# Tuning a helical minibinder against an Enterobacterales tail fiber protein

Target, the tail fiber protein: MPFARYFCIFINVGLGEGSALPVGVPVPWPSATPPAGWLKCNGAPFTTSQYPKLATVYPSGVLPDLRGEFLRGWDDGRGVDVGRAILSSQGDAIRNITGKFGNAQLYPAANTDGAFVGSDNVSQTNGLTQSSPGTGNGSVNFRFDASAVVPVASENRPRNVAFNYIVRAA

Starting binder, 86 residues: HKSMAEIQAEAEAIMEEIQEAMEADMEEEFQNMMAQLQEAGGNGKRNQEIIQETMKRMTRKLKAYYKLWQDNNKETAKALEEAMKS

Structure prediction before any mutation:
Amino acid sequence: MPFARYFCIFINVGLGEGSALPVGVPVPWPSATPPAGWLKCNGAPFTTSQYPKLATVYPSGVLPDLRGEFLRGWDDGRGVDVGRAILSSQGDAIRNITGKFGNAQLYPAANTDGAFVGSDNVSQTNGLTQSSPGTGNGSVNFRFDASAVVPVASENRPRNVAFNYIVRAA
Amino acid sequence: HKSMAEIQAEAEAIMEEIQEAMEADMEEEFQNMMAQLQEAGGNGKRNQEIIQETMKRMTRKLKAYYKLWQDNNKETAKALEEAMKS
Repeated sequence: MPFARYFCIFINVGLGEGSALPVGVPVPWPSATPPAGWLKCNGAPFTTSQYPKLATVYPSGVLPDLRGEFLRGWDDGRGVDVGRAILSSQGDAIRNITGKFGNAQLYPAANTDGAFVGSDNVSQTNGLTQSSPGTGNGSVNFRFDASAVVPVASENRPRNVAFNYIVRAA
Repeated sequence: HKSMAEIQAEAEAIMEEIQEAMEADMEEEFQNMMAQLQEAGGNGKRNQEIIQETMKRMTRKLKAYYKLWQDNNKETAKALEEAMKS
């Protein structure tokens, strides 16, 4: 379903203080130019004396940069996103993928690249020689670790900023 | 129109699907490598060729999956911005 611009009646009706949204709640806007009295969430500082109510919500005097960010519910002790401060940002990640195999005989040498990490350990096995057909100098162990080439975490996630989601109850 | 919650839920499902496909493909690469090593019969030079080609392919695929991951997240972020224009 395509997303479309919405009519102005909703915008005009919802602009009253405390009637639709508290000051400081980010909202979508269907054009590049915000209406009078609104600021972009693009990481810019704002003059706190000019916007005192906004400053009570963002006391740093700086708006979050929400461009390209997902909004993620603040963990608040739930244990899904441990230790996250509200309004903090977090990079994207996949869950890690690791694997090991070893005891592969190689000749003339073992090399690793990319997502294969750790030492290029050549496990010298007593009694091994180079006389076997296609022989190497011993056994080699390898480790695949996706974290060497991509960001990883204990969970899949896009880049995000933590917000405490709320709902009007009355 | 899809709500922001529906768009996020779909994005989470797609991210999990990509993760699972990536894990399965890496496992398949590992199994294919082991079969090739078995066929090589302990030939060290052939073993080196098999492992190096597998390393290159697995790394290339991992980066491709991550790019797909990032592209999907960018598409989702655009969809969320459009839903925010509601």

The site is an extended surface of loops and short strands, and the binder lays two helices along it. The target offers hydrophobic patches around Ile94, Ile97, Phe101, Phe116, Phe142 and Phe144, charges at Asp92 and Arg95, and outlying aromatic rings at Phe70 and Tyr107.

All structures here are computed models, and the binding outcomes are predictions drawn from them, not measurements. Substitutions always refer to the binder and are made on the current lead, initially the starting design.

## Round 1

In p.Gln19Met + p.Asn47Gln + p.Met84Ala, the original Gln19 and Asn47 hydrogen-bond to the target backbone at Arg95 and Gln105 respectively, while Met84 rests on target Pro28. Predicted binding deteriorates. The variant cannot be placed reliably, so disruption of those hydrogen bonds is only a possible explanation.

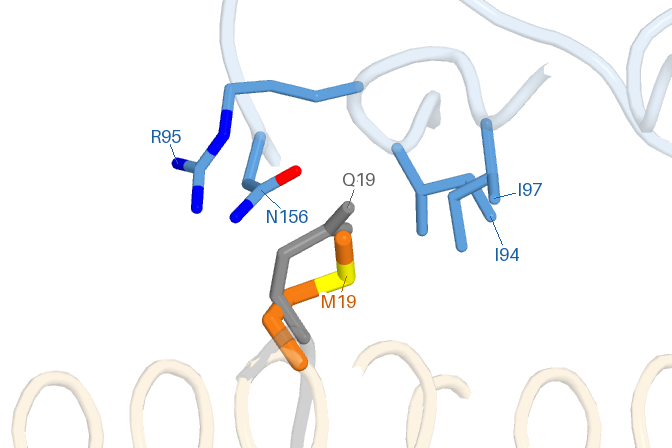
The p.Gln19Met site beside target Arg95 and Asn156, with the old side chain gray, the new one orange and target residues blue. Only one of the repeated predictions is pictured each time, with dashes for its possible hydrogen bonds; only those that persist from model to model count as bonds in the text.

## Round 2

Of the residues replaced in p.Lys2Leu + p.Leu62Met + p.Ala83Met, only Leu62 steadily touches the target, at Ala146, Val149 and Val150. Carrying these substitutions, the binder is expected to bind worse than the current lead. Met62 keeps those partners and adds target Phe144, so the contacts do not explain the decline.

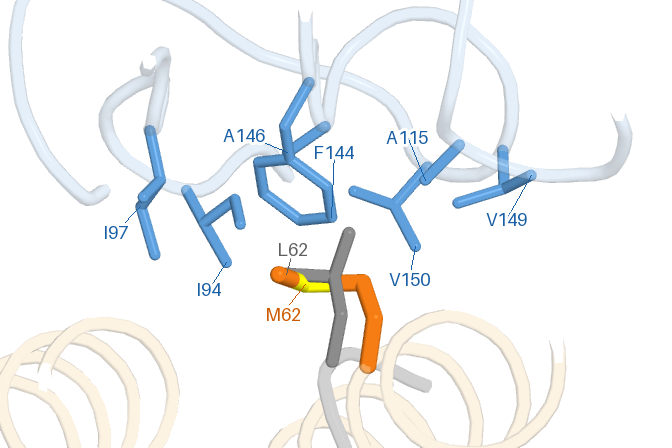
The p.Leu62Met site among target Phe144, Ala146, Val149 and Val150.

## Round 3

Next comes p.Gln8Glu + p.Tyr66Pro. Gln8 has no steady partner, whereas Tyr66 hydrogen-bonds to target Asp92 and lies against target Val150 and Pro151. Against the current lead, the variant ranks far lower for predicted binding. No dependable pose emerges, but proline removes both ring and hydroxyl and probably distorts the second helix.

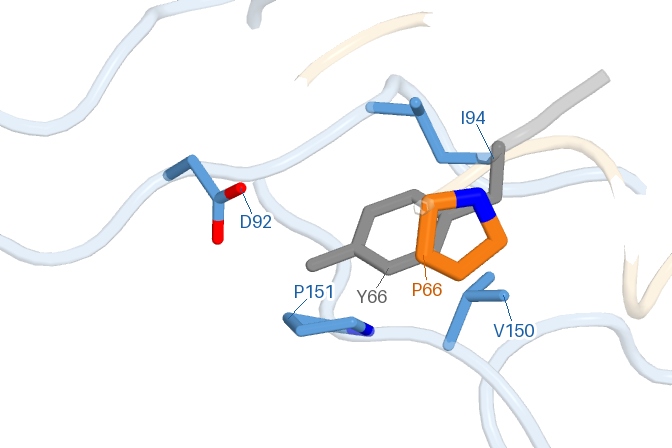
The p.Tyr66Pro variant laid onto the earlier pose, near target Asp92, Val150 and Pro151.

## Round 4

The pair p.Met55Val + p.Tyr66Trp revisits that tyrosine and replaces a methionine touching target Thr112, Phe116 and Phe142. Introducing it is predicted to lower binding.

Val55 contacts target Asp113 and Phe116 but loses the other partners. Trp66 spreads onto target Ala93 and Ile94 yet makes no hydrogen bond to Asp92. Either loss could outweigh the broader packing.

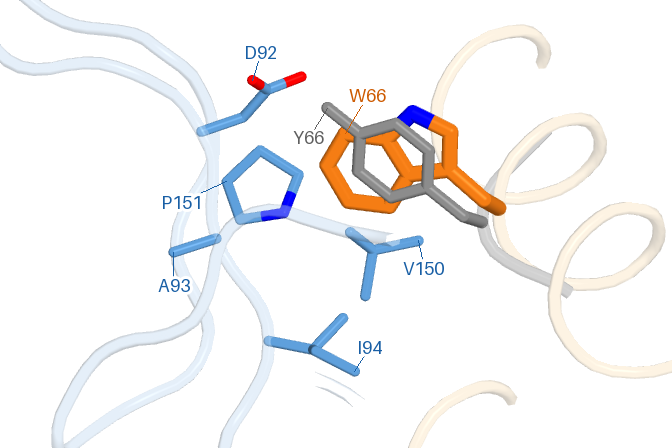
The p.Tyr66Trp site with target Asp92, Ala93 and Ile94.

## Round 5

With p.Gln8Glu + p.Asn47Val + p.Tyr66Glu + p.Gln70Asn, the hydrogen-bond partners of target Gln105 and Asp92 both change, as does Gln70, which grazes that aspartate. The complex is predicted to form far less readily, and its geometry is uncertain. Valine cannot reproduce the amide's hydrogen bond, and Glu66 may repel target Asp92.

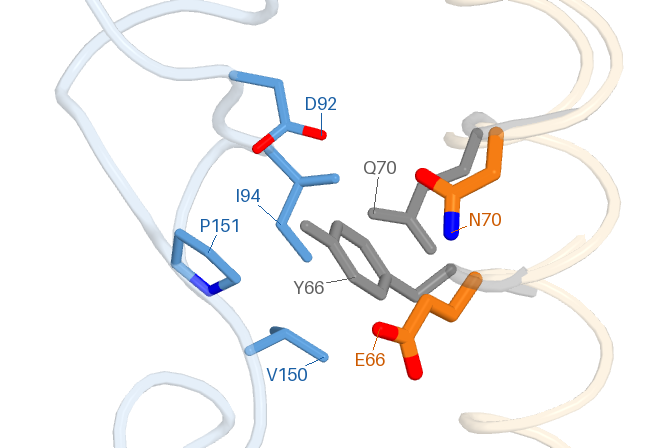
The p.Tyr66Glu + p.Gln70Asn substitutions laid onto the earlier pose, near target Asp92 and Pro151.

## Round 6

Neither residue replaced in p.Lys2Ala + p.Ala83Leu has a lasting target contact. Predicted binding remains comparable, and the starting design stays the current lead. The new side chains find no steady partners either, which suggests that these positions contribute little directly.

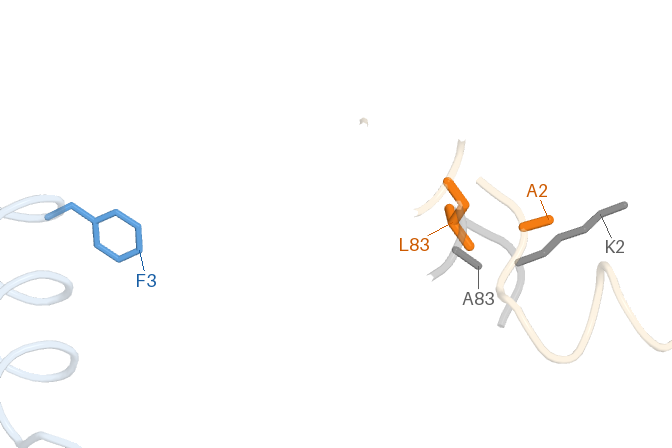
The p.Lys2Ala + p.Ala83Leu sites, shown with target Phe3.

## Round 7

In p.Gln8Ser + p.Asn43Gly + p.Leu62Phe + p.Lys85Ala, Asn43 skims target Pro133 and Gly134, Leu62 sits against target Val149 and its neighbors, and Lys85 touches target Pro30. This binder is expected to bind far worse than the current lead. Phenylalanine may be too bulky at position 62, though no trustworthy pose is available to show it.

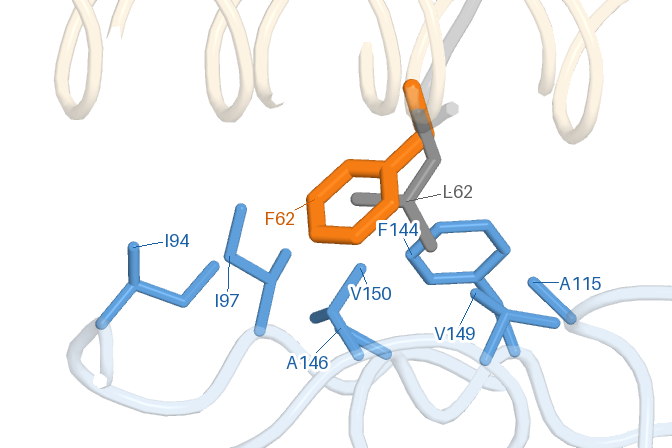
The p.Leu62Phe site among target Phe144, Val149 and Val150.

## Round 8

The pair p.Gln70Arg + p.Thr76Ala alters a glancing contact with target Asp92 and packing against target Phe70. Compared with the current lead, the variant ranks higher for predicted binding, and both substitutions carry forward.

Ala76 still touches target Phe70, and Arg70 only grazes the aspartate, although their opposite charges may help. Elsewhere, binder Met15 gains a backbone hydrogen bond to target Asn156, and binder Met34 and Leu37 reach target Phe101. The helices may simply seat better.

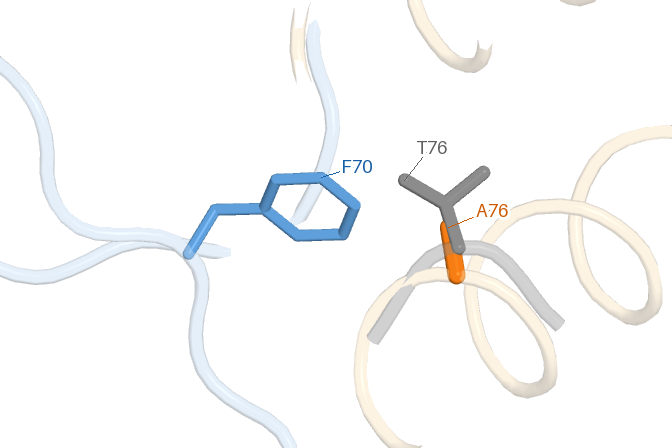
The p.Thr76Ala site beside target Phe70.

## Round 9

The set p.Glu16Asp + p.Glu23Gln + p.Phe30Tyr + p.Asn73Tyr changes, in order, a salt bridge to target Arg95 and contacts with target Ile97, Phe101 and Pro158. Introducing it is expected to reduce binding.

Those interactions survive, and target Asp92 gains a hydrogen bond from Tyr73 and a salt bridge from binder Arg70. However, the recent gains at binder Met15, Met34 and Leu37 disappear, suggesting that local improvement comes at the first helix's expense.

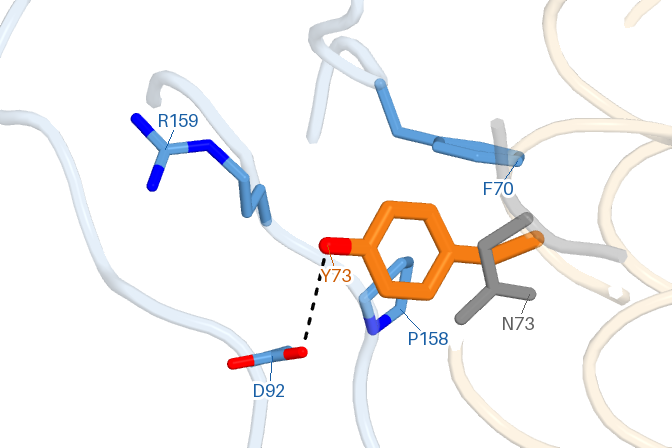
The p.Asn73Tyr site with target Phe70, Asp92 and Pro158.

## Round 10

In p.Met26Val + p.Met55Trp + p.Glu81Val, Met26 touches target Ile97 and Phe144, Met55 meets target Thr112, Phe116 and Phe142, and Glu81 brushes target Pro28 and Gly68. The modeled complex forms less readily.

Val26 keeps its partners, but Trp55 loses target Thr112, and binder Gly44 and Gln48 lose their respective backbone bond and packing with target Tyr107. The large indole may push this region out of register.

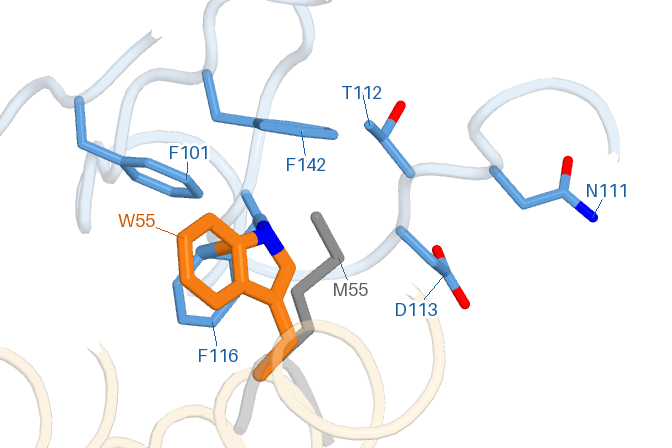
The p.Met55Trp site near target Thr112, Phe116 and Phe142.

## Round 11

For p.Phe30Met + p.Lys45Arg + p.Ile51Val, Phe30 and Ile51 both start against target Phe101, Ile51 also meets target Phe142, and Lys45 just reaches target Tyr107. Predicted binding improves, making this the current lead.

Met30 contacts target Phe101 and Phe116, Arg45 lies against target Tyr107, and Val51 retains target Phe142. Flexible methionine may fit well between rings, and guanidinium groups often favor aromatic faces, but the individual contributions cannot be separated.

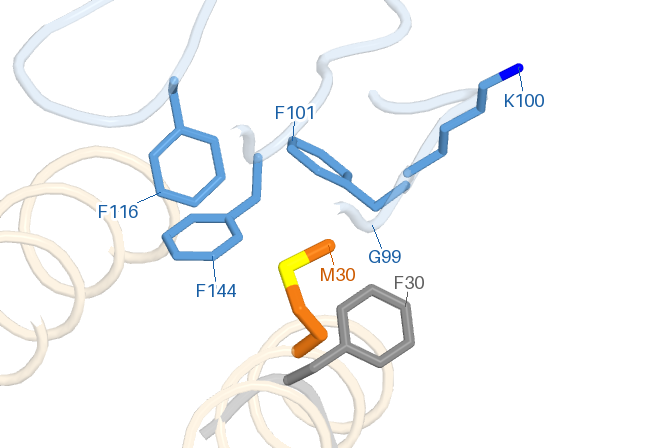
The p.Phe30Met site with target Phe101 and Phe116.

## Round 12

The set p.Gln19Ile + p.Arg45Lys + p.Met55Lys + p.Leu62Glu replaces residues whose target partners include Arg95, Tyr107, Phe116 and Phe144 respectively. Carrying it, the binder is predicted to bind far worse. There is no reliable pose, but burying charges at the hydrophobic positions 55 and 62 is a likely cost.

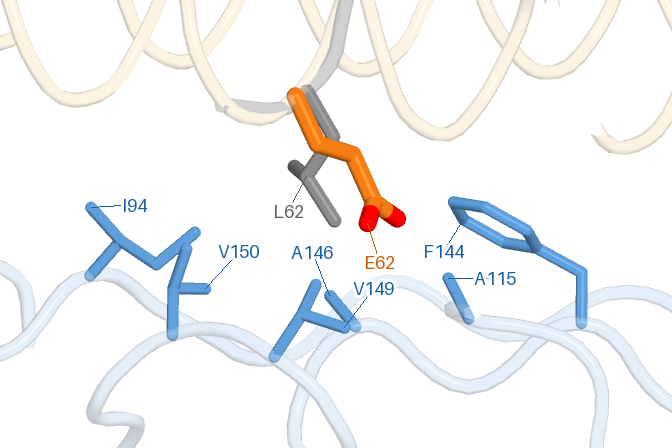
The p.Leu62Glu variant laid onto the earlier pose, near target Phe144, Val149 and Val150.

## Round 13

In p.Glu16Lys + p.Arg45Pro + p.Ala77Val + p.Met84Ile, Glu16 forms a salt bridge with target Arg95, while the others touch target Tyr107, Phe70 and Pro28 in turn. The variant ranks below the current lead for computed binding.

The last three positions all broaden their packing, with Ile84 adding target Trp29 and Pro30. Lys16 loses the salt bridge, and that charge reversal plausibly outweighs the peripheral gains.

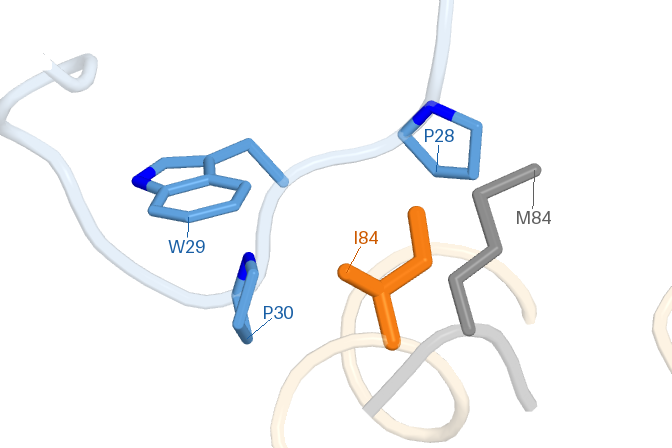
The p.Met84Ile site beside target Pro28, Trp29 and Pro30.

## Round 14

Next, p.Gln19Arg + p.Met30Trp + p.Ala76Phe changes the residues facing target Arg95, the Phe101 and Phe116 pair, and Phe70. Introducing it is predicted to lower binding sharply.

Arg19 keeps the backbone hydrogen bond but brings a like charge close to target Arg95. Trp30 loses target Phe116, while Phe76 keeps its partner. Repulsion and added bulk may both contribute.

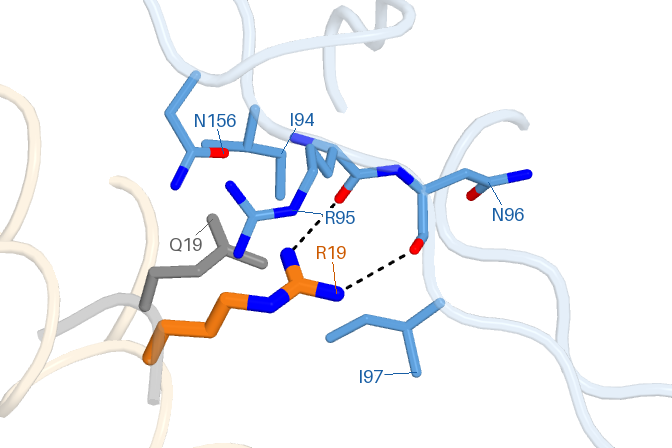
The p.Gln19Arg site near target Arg95 and Asn96.

## Round 15

In p.Met15Ser + p.Gln19Trp + p.Leu62Met, Met15 engages target Asn156 and Pro158, Gln19 holds target Arg95, and Leu62 occupies its hydrophobic patch. The complex is expected to form less readily.

Trp19 retains the backbone bond and packs more widely, and Met62 keeps the same partners. Ser15 has no steady contact, however, and binder Glu23 loses a salt bridge to target Arg95. These losses may account for the decline.

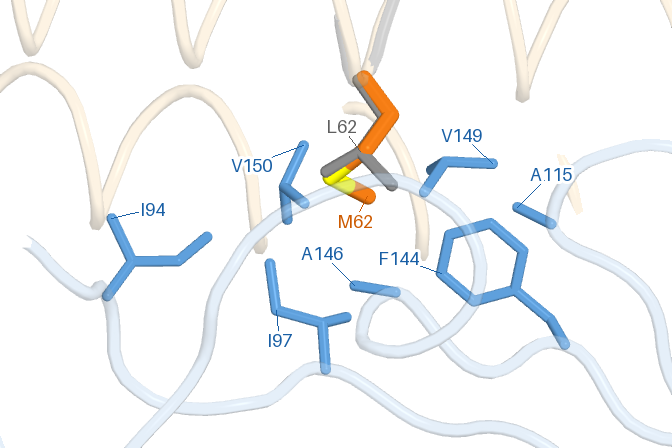
The p.Leu62Met site with target Phe144, Ala146 and Val150.

## Round 16

The set p.Glu16Ala + p.Gln19Val + p.Gln52Asn + p.Thr59Met replaces polar partners of target Arg95, a glutamine grazing target Asn111, and a threonine bonded to the backbone of target Ala115. Predicted binding deteriorates greatly.

Met59 reaches target Phe116 and Val149, but the salt bridge at position 16 and hydrogen bonds at 19 and 59 vanish. Extra hydrophobic contact apparently cannot replace them.

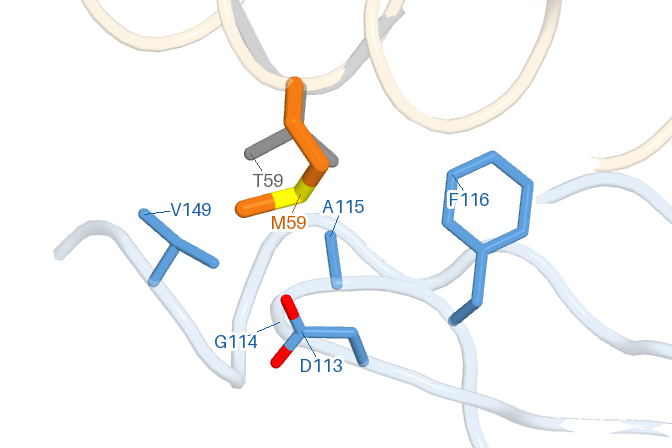
The p.Thr59Met site near target Gly114, Ala115, Phe116 and Val149.

## Round 17

In p.Met33Val + p.Met34Gln + p.Gln36Glu + p.Glu81Ala, both methionines touch target Phe101, and the other residues lack steady partners. This binder is predicted to bind better than the current lead and replaces it.

Val33 retains target Phe101, Gln34 hydrogen-bonds to the backbone of target Gly102, and binder Leu37 shifts onto target Gly102 and Ala104. The new hydrogen bond is a plausible contributor, though no variant isolates it.

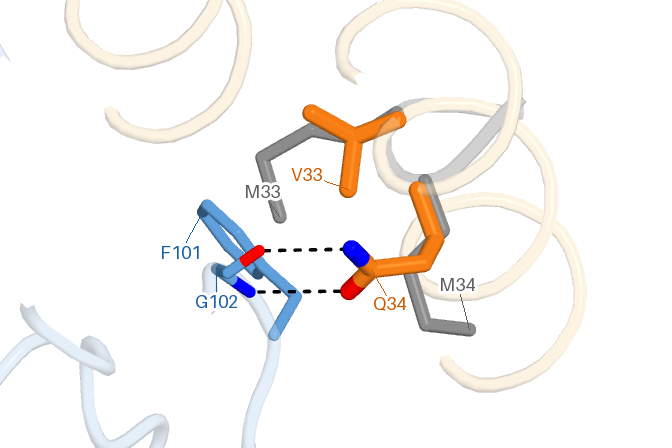
The p.Met33Val + p.Met34Gln sites beside target Phe101 and Gly102.

## What this target wants from a binder

The best design overall combines the substitutions from rounds 8, 11 and 17. It ranks far above the start for predicted binding, with a confidently modeled interface.

Final binder: HKSMAEIQAEAEAIMEEIQEAMEADMEEEMQNVQAELQEAGGNGRRNQEIVQETMKRMTRKLKAYYKLWRDNNKEAAKALAEAMKS

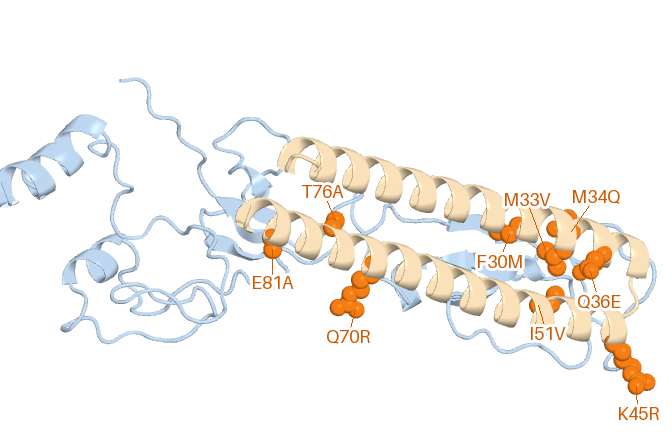
The final complex, with the target pale blue, the binder pale orange and side chains that differ from the start as orange spheres.

The predictions favor a core of moderately sized hydrophobic side chains. Binder Met26, Met30, Val33, Val51, Met55, Met58 and Leu62 cover the target's phenylalanine-rich surface, while binder Met15 and Trp69 pack around target Asn156 to Pro158. At the edges, binder Arg45 suits target Tyr107, and a small Ala76 suffices against target Phe70.

They also favor specific polar partners: binder Glu16 and Glu23 for target Arg95, and binder Tyr66 and Arg70 for target Asp92. Binder Gln19, Gln34, Asn47 and Thr59 supply hydrogen bonds to the target backbone.

Because substitutions come in groups, the warnings are inferences. The predictions disfavor charges at binder positions 55 and 62, larger aromatics at 30, 55 and 62, positive residues facing target Arg95, and replacing binder Tyr66. Broader packing repeatedly fails to improve predicted binding when polar interactions are lost along the way.